Scientist: A lone tyrosine sits between a proline and a leucine in a loop of this site, which belongs to a bacterial polymerase beta nucleotidyltransferase domain-containing protein.

The target's sequence is: MPFGLSETTVRTIHTIFQQHPAIDQVIIYGSRAKGNYKQGSDIDLTLIGDALTHDDLLQIMHEINESSIPYLVDLSIFHDISDPAVREHIQRRGCVFYQKIT

The starting minibinder, 92 residues long, is: SSSRMVKRLIRKLKRQMENNPPKKEKLARWVVLNLALLSIEQVKLFLKNFKKIPAKGIPELHEYLKKVIEEALKEKIKEYGRNGKGSSKKNQ

In silico complex, binder last:
Amino acid sequence: MPFGLSETTVRTIHTIFQQHPAIDQVIIYGSRAKGNYKQGSDIDLTLIGDALTHDDLLQIMHEINESSIPYLVDLSIFHDISDPAVREHIQRRGCVFYQKIT
Amino acid sequence: SSSRMVKRLIRKLKRQMENNPPKKEKLARWVVLNLALLSIEQVKLFLKNFKKIPAKGIPELHEYLKKVIEEALKEKIKEYGRNGKGSSKKNQ
Repeated sequence: MPFGLSETTVRTIHTIFQQHPAIDQVIIYGSRAKGNYKQGSDIDLTLIGDALTHDDLLQIMHEINESSIPYLVDLSIFHDISDPAVREHIQRRGCVFYQKIT
Repeated sequence: SSSRMVKRLIRKLKRQMENNPPKKEKLARWVVLNLALLSIEQVKLFLKNFKKIPAKGIPELHEYLKKVIEEALKEKIKEYGRNGKGSSKKNQ
């Protein structure tokens, strides 16, 4: 089970992302990427895509919360992350969670 | 309905606060993002339900998030006043 998530959970999230063509890639980071997560740990995701806007972020988060996913999803746009420690962690330890199909 | 979404968000938030809560800044980001799409009345209902969550064991986190929600409500009221939200969409 990738990142401690069921295939159903991953596919649900991927289906949401597929509806947003501005997303080029999504990186999972934090405990689930490092493998030290606990049952019920949140899902830390950052969106990569030059055309992404804050309105895209809000709409995607809304769709995630309309779904049956039981986890808290921490969602951001990578280029908007200001904390250099967080950016470095994502670049060094993040894993590809979703890749746009072209 | 509008109250169903608020109840769903409150349940998700309560679970996160009670079991291995993430850092307060992470929860605050989650709260702000999710409240941004809600109406003023939905945010008022969210705040009302948030106050019912017990602060036992997490009083500092509870107070912090309450302030985050109150600020989000204030900002949403300011936006509504500036935008002069159109009455053309209003029903009786």

How do they meet?

Colleague: Mainly through the binder's first two helices. Helix 1 lies along the target from H62 to L72, while helix 2 spans the target's acidic D42, D44 and D74 and its hydrophobic L57, L58 and M61. All the structures and binding outcomes here are computed estimates, with no measurement behind them.

Scientist: The first mutant combines Q16R and V32R. The binder's Q16, in helix 1, rests against target L72, and V32, in helix 2, has no lasting target contact. What happens?

Colleague: There is a large predicted gain, and this becomes the reference, the design on which further mutants are built and judged. R16 stays against L72 and adds a salt bridge to target D42, while R32 makes no steady contact. The new charge pair is the likely cause, though this mutant cannot separate the mutations.

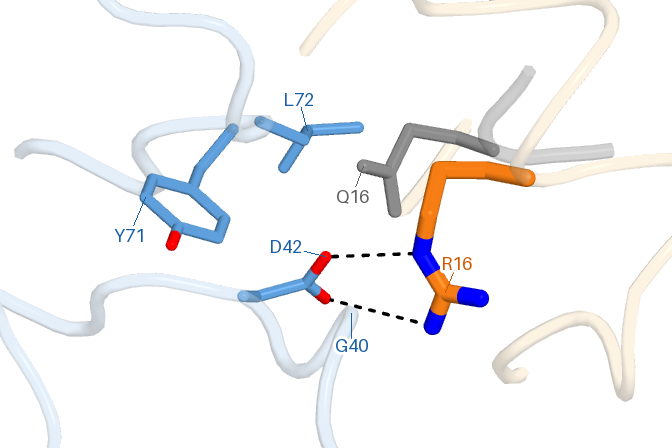
Q16R is shown near target G40, D42, Y71 and L72, with the old side chain gray, the new one orange and target residues blue. These views use one predicted model apiece and draw its polar contacts as dashes; the description keeps to bonds found in a majority of the models.

Scientist: What about R16Q alone, keeping R32 but replacing the arginine that meets target D42 and L72?

Colleague: It is predicted to bind far more weakly. Glutamine still touches both and hydrogen bonds to the backbone of target G40, but it forms no salt bridge. That points to the charge of R16, which stays.

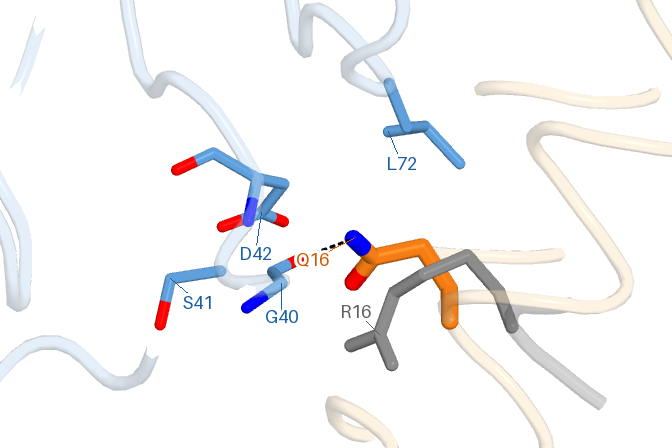
R16Q is shown beside target G40, S41, D42 and L72.

Scientist: And R32I, where the binder's arginine has no regular partner on the target?

Colleague: The prediction is essentially unchanged, so the reference keeps R32. Isoleucine finds no partner either, which probably explains why charged and hydrophobic side chains serve equally here.

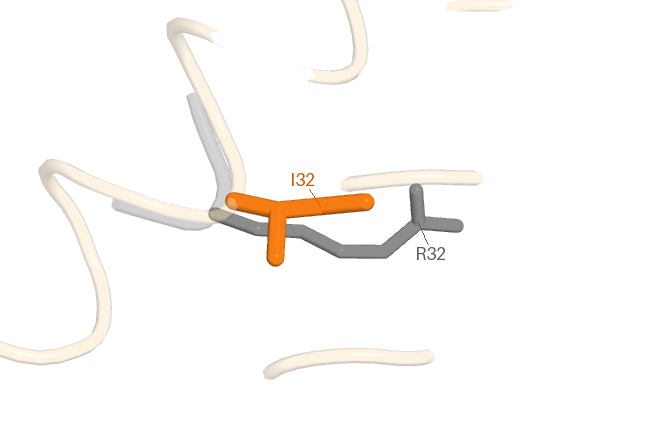
R32I is shown with no target residue close enough to draw.

Scientist: Next are R8K and L9M in helix 1. R8 hydrogen bonds to the backbone of target N65 and S67, and L9 leans on N65.

Colleague: The modelled interface holds about level, and neither mutation is kept. K8 makes the same backbone bonds, while M9 only grazes N65. Lysine seems able to stand in as a long hydrogen bond donor.

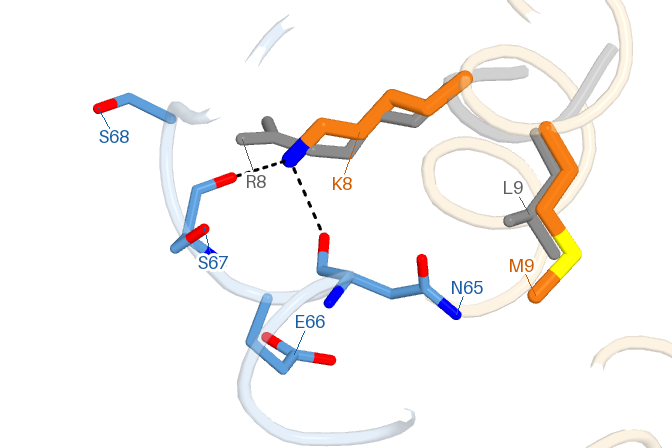
R8K and L9M are shown with target N65, E66, S67 and S68.

Scientist: Suppose L9Y comes with L37S. The binder's L9 touches target N65, and its L37, in the loop after helix 2, nestles against target L58, M61 and H62.

Colleague: That gives a large predicted loss. Y9 still lies against N65, but S37 merely brushes H62. Serine probably leaves a hydrophobic surface uncovered, although the bulky tyrosine may share the blame.

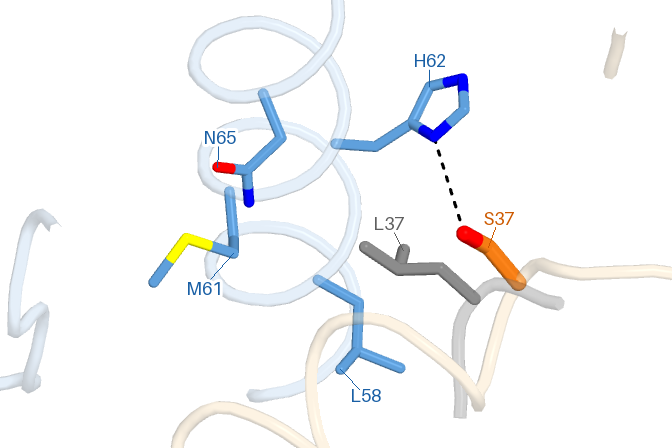
L37S is shown with target L58, M61, H62 and N65.

Scientist: K7E reverses a charge in helix 1, where K7 has no persistent contact with the target. How does it fare?

Colleague: It is predicted to bind more tightly and joins the reference. E7 has no steady contact either, so the contacts do not explain the gain. It might ease repulsion within a very basic helix, but that is conjecture.

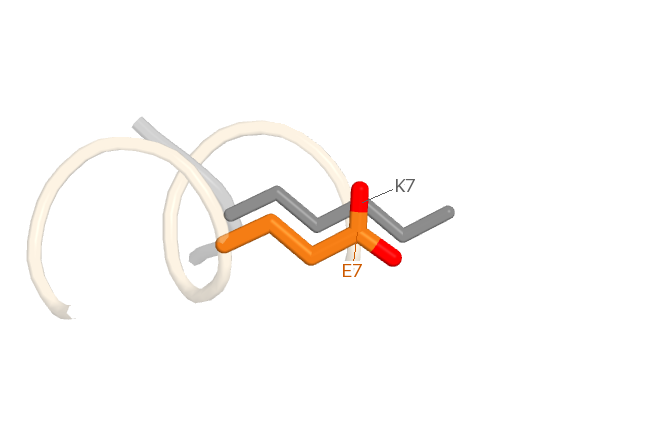
K7E is shown with no target residue near enough to include.

Scientist: With E7 in place, what does R16Q do? R16 still pairs with target D42 and lies against L72.

Colleague: The modelled interface deteriorates sharply. Q16 retains only the L72 contact, and binder K12 loses touch with target Y71. The same result in both backgrounds strengthens the case for the salt bridge.

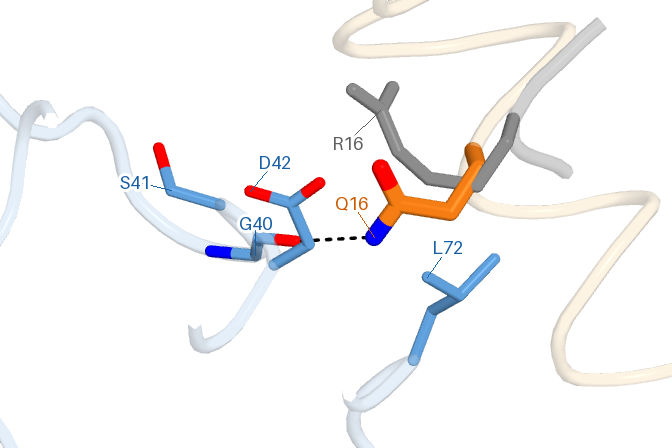
R16Q is shown among target G40, S41, D42 and L72.

Scientist: Also in helix 1 there is K12H. The lysine hydrogen bonds to the backbone of target I69 and lies along P70 and Y71.

Colleague: This is a predicted loss, so K12 stays. Histidine keeps the contacts with P70 and Y71 but drops the hydrogen bond, probably because its shorter, stiffer side chain cannot reach the backbone.

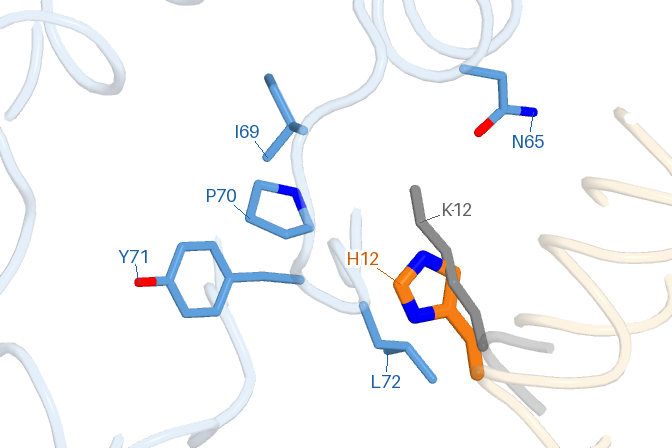
K12H is shown with target N65, I69, P70, Y71 and L72.

Scientist: What of N20S, in the binder loop between these helices? N20 only skims target K38.

Colleague: The mutant is predicted to bind more weakly and is set aside. S20 has no stable target contact. So faint a change hardly explains the loss, though asparagine may suit the loop's shape better.

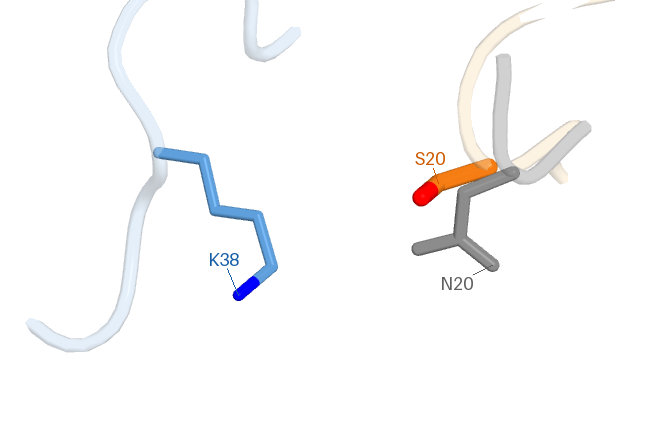
N20S is shown near target K38.

Scientist: Now take R29M with L37S. R29, in helix 2, forms a salt bridge with target D74, and L37 covers target L58, M61 and H62.

Colleague: The predicted loss is large. The mutant has no reliable placement on the target, so its new contacts are unknown. It gives up both a positive charge and a hydrophobic side chain, and either could be responsible.

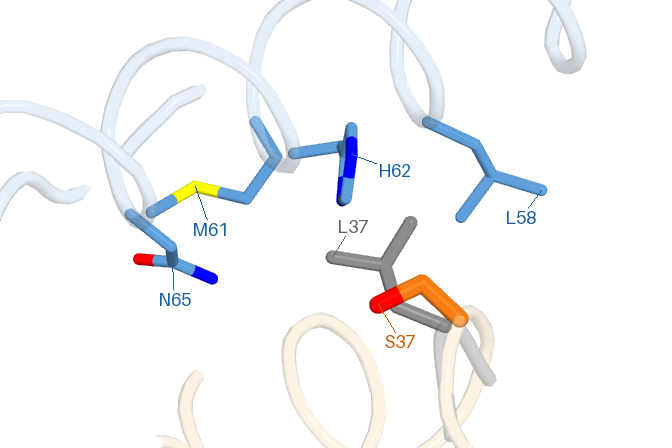
L37S is shown by target L58, M61, H62 and N65, with the mutant laid onto the reference's pose.

Scientist: And R8G with R29V? In this reference, binder R8 hydrogen bonds to the backbone of target N65, while R29 pairs with target D74.

Colleague: Predicted binding is much weaker, and no trustworthy arrangement emerges. Glycine has no side chain to donate that bond and tends to loosen helices, and valine cannot pair with an aspartate. Their effects cannot be told apart here.

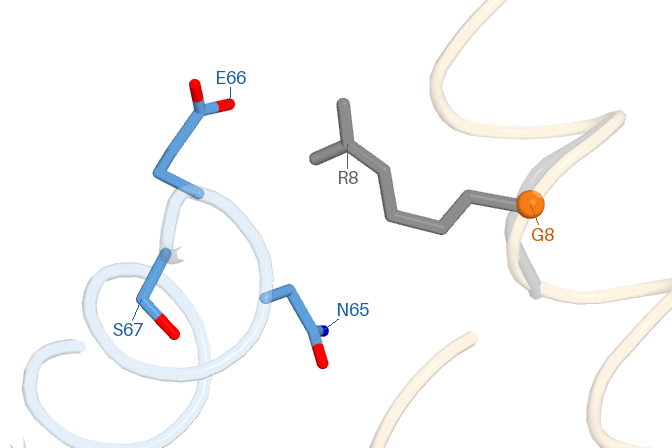
R8G is shown by target N65, E66 and S67, with the mutant overlaid on the reference's pose.

Scientist: W30R puts another positive charge in helix 2, replacing a tryptophan that sits against target L72. What follows?

Colleague: The modelled interface deteriorates greatly, leaving the binder's position uncertain. As a single mutation, this implicates W30 directly. Its broad ring probably gives the leucine a nonpolar surface that arginine cannot supply, even with target acids nearby.

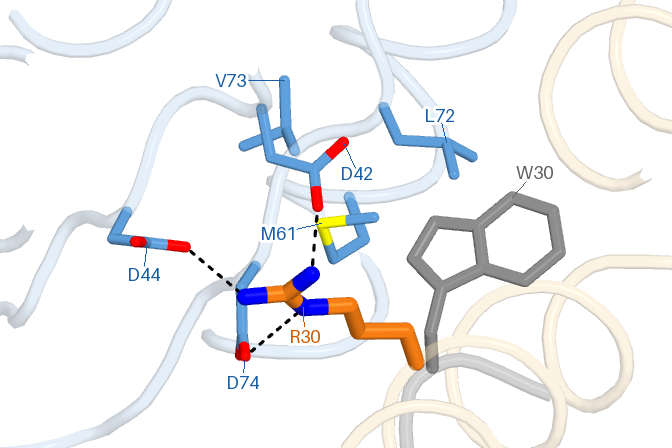
W30R is shown with target D42, D44, M61, L72, V73 and D74.

Scientist: How about K26L? This helix 2 lysine forms salt bridges with target D42 and D44 and also touches D74.

Colleague: A large predicted loss follows, with no dependable model of the complex. Leucine offers hydrocarbon but no charge, which is likely a poor match for clustered aspartates. K26 stays.

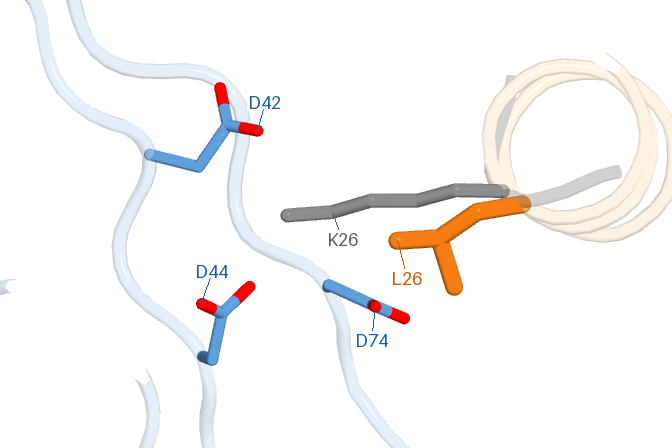
K26L is shown by target D42, D44 and D74, with the mutant placed in the reference's pose.

Scientist: Consider M5H with R29K. M5, in helix 1, rests on target N65 and E66, and R29 is the partner of target D74.

Colleague: This pair is predicted to bind far more weakly, and how it would sit is unclear. Lysine preserves the charge, so arginine's reach and forked tip may matter, or histidine may fit poorly at position 5. Neither explanation is isolated.

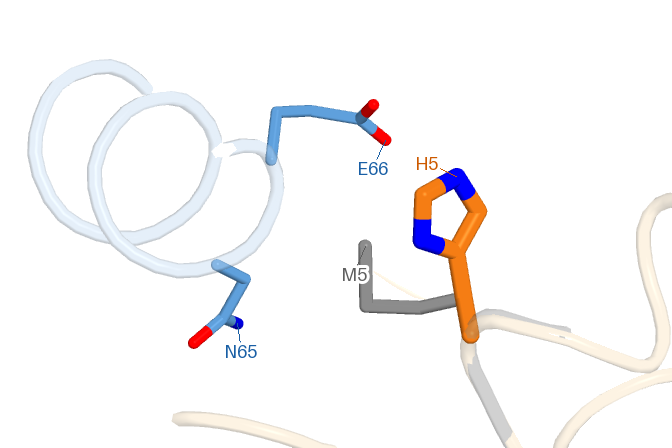
M5H is shown by target N65 and E66, with the mutant superimposed on the reference's pose.

Scientist: N34S shortens a helix 2 side chain that touches target M61 and hydrogen bonds to target N65. What is the result?

Colleague: The modelled interface improves greatly, making this the reference. S34 keeps the bond to N65 and leaves M61, which binder W30 now touches and binder L37 no longer does. In helix 1, L9 settles against target N65, and R8 shifts its backbone bond from N65 to target E66. The smaller residue may let the helices seat better while preserving the polar link.

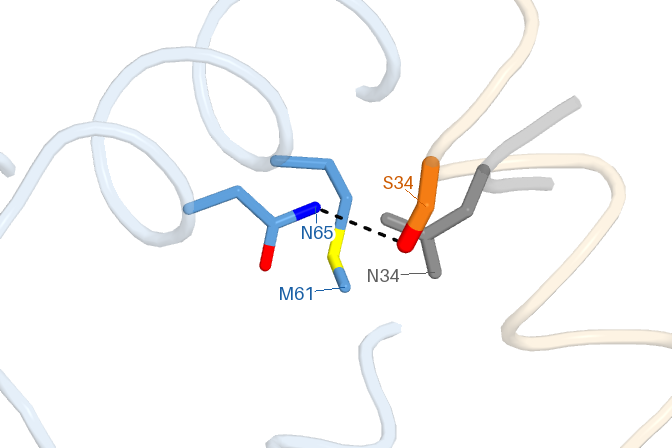
N34S is shown with target M61 and N65.

Scientist: From there, what does K26E do to the binder lysine that bridges target D42 and D44 and lies against D74?

Colleague: It brings a large predicted loss and no credible bound arrangement. Glutamate would be expected to repel those aspartates. Together with K26L, this suggests that the position needs its positive charge.

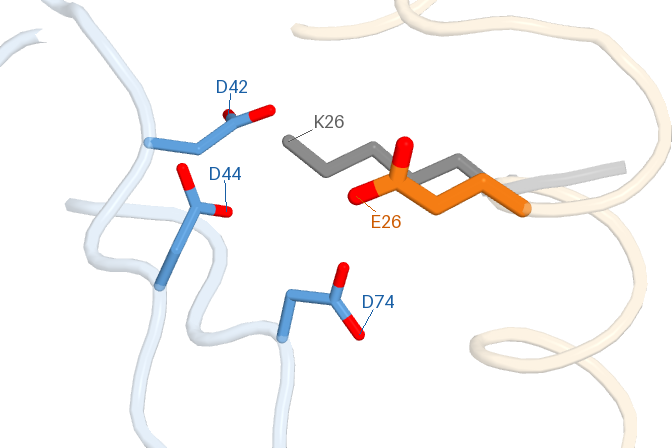
K26E is shown by target D42, D44 and D74, with the mutant laid onto the reference's pose.

Scientist: Which design comes out best overall?

Colleague: The one carrying K7E, Q16R, V32R and N34S. It is predicted to bind far more tightly than the start, and its interface is modelled with confidence.

Its sequence is: SSSRMVERLIRKLKRRMENNPPKKEKLARWVRLSLALLSIEQVKLFLKNFKKIPAKGIPELHEYLKKVIEEALKEKIKEYGRNGKGSSKKNQ

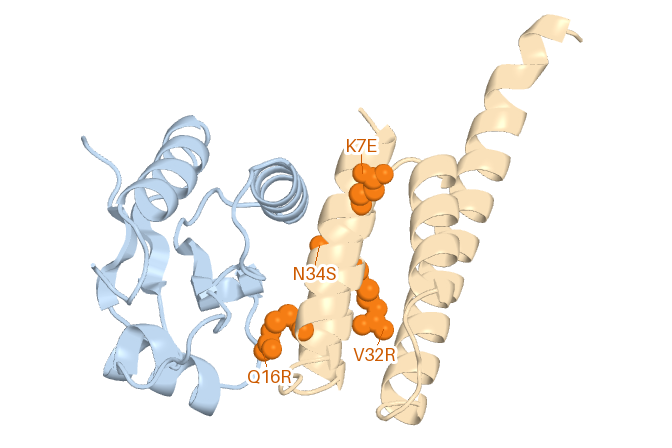
The whole final complex is shown with the target pale blue, the binder pale orange and the side chains that differ from the start as orange spheres.

Scientist: So what does this target want from a binder?

Colleague: The predictions favor positive side chains facing its aspartates, most clearly binder R16 at target D42 and binder K26 at target D42 and D44. Binder R29, opposite target D74, is also worth keeping, although it only ever changes alongside another residue.

Beside those charges, they favor a large aromatic residue, binder W30, against target M61 and L72, and probably a hydrophobic one, binder L37, against target L58 and H62. A small polar residue at binder position 34 suits target N65, and long hydrogen bond donors at binder positions 8 and 12 reach the target's backbone. Away from the main contacts, the binder does better with E7 than lysine and with N20 than serine, for unclear reasons, while position 32 accepts arginine or isoleucine.

The changes to avoid in the binder, on these predictions, are neutralizing position 16 or 26, placing an acid at 26, trading the ring at 30 for a charge, and shortening the donor at 12.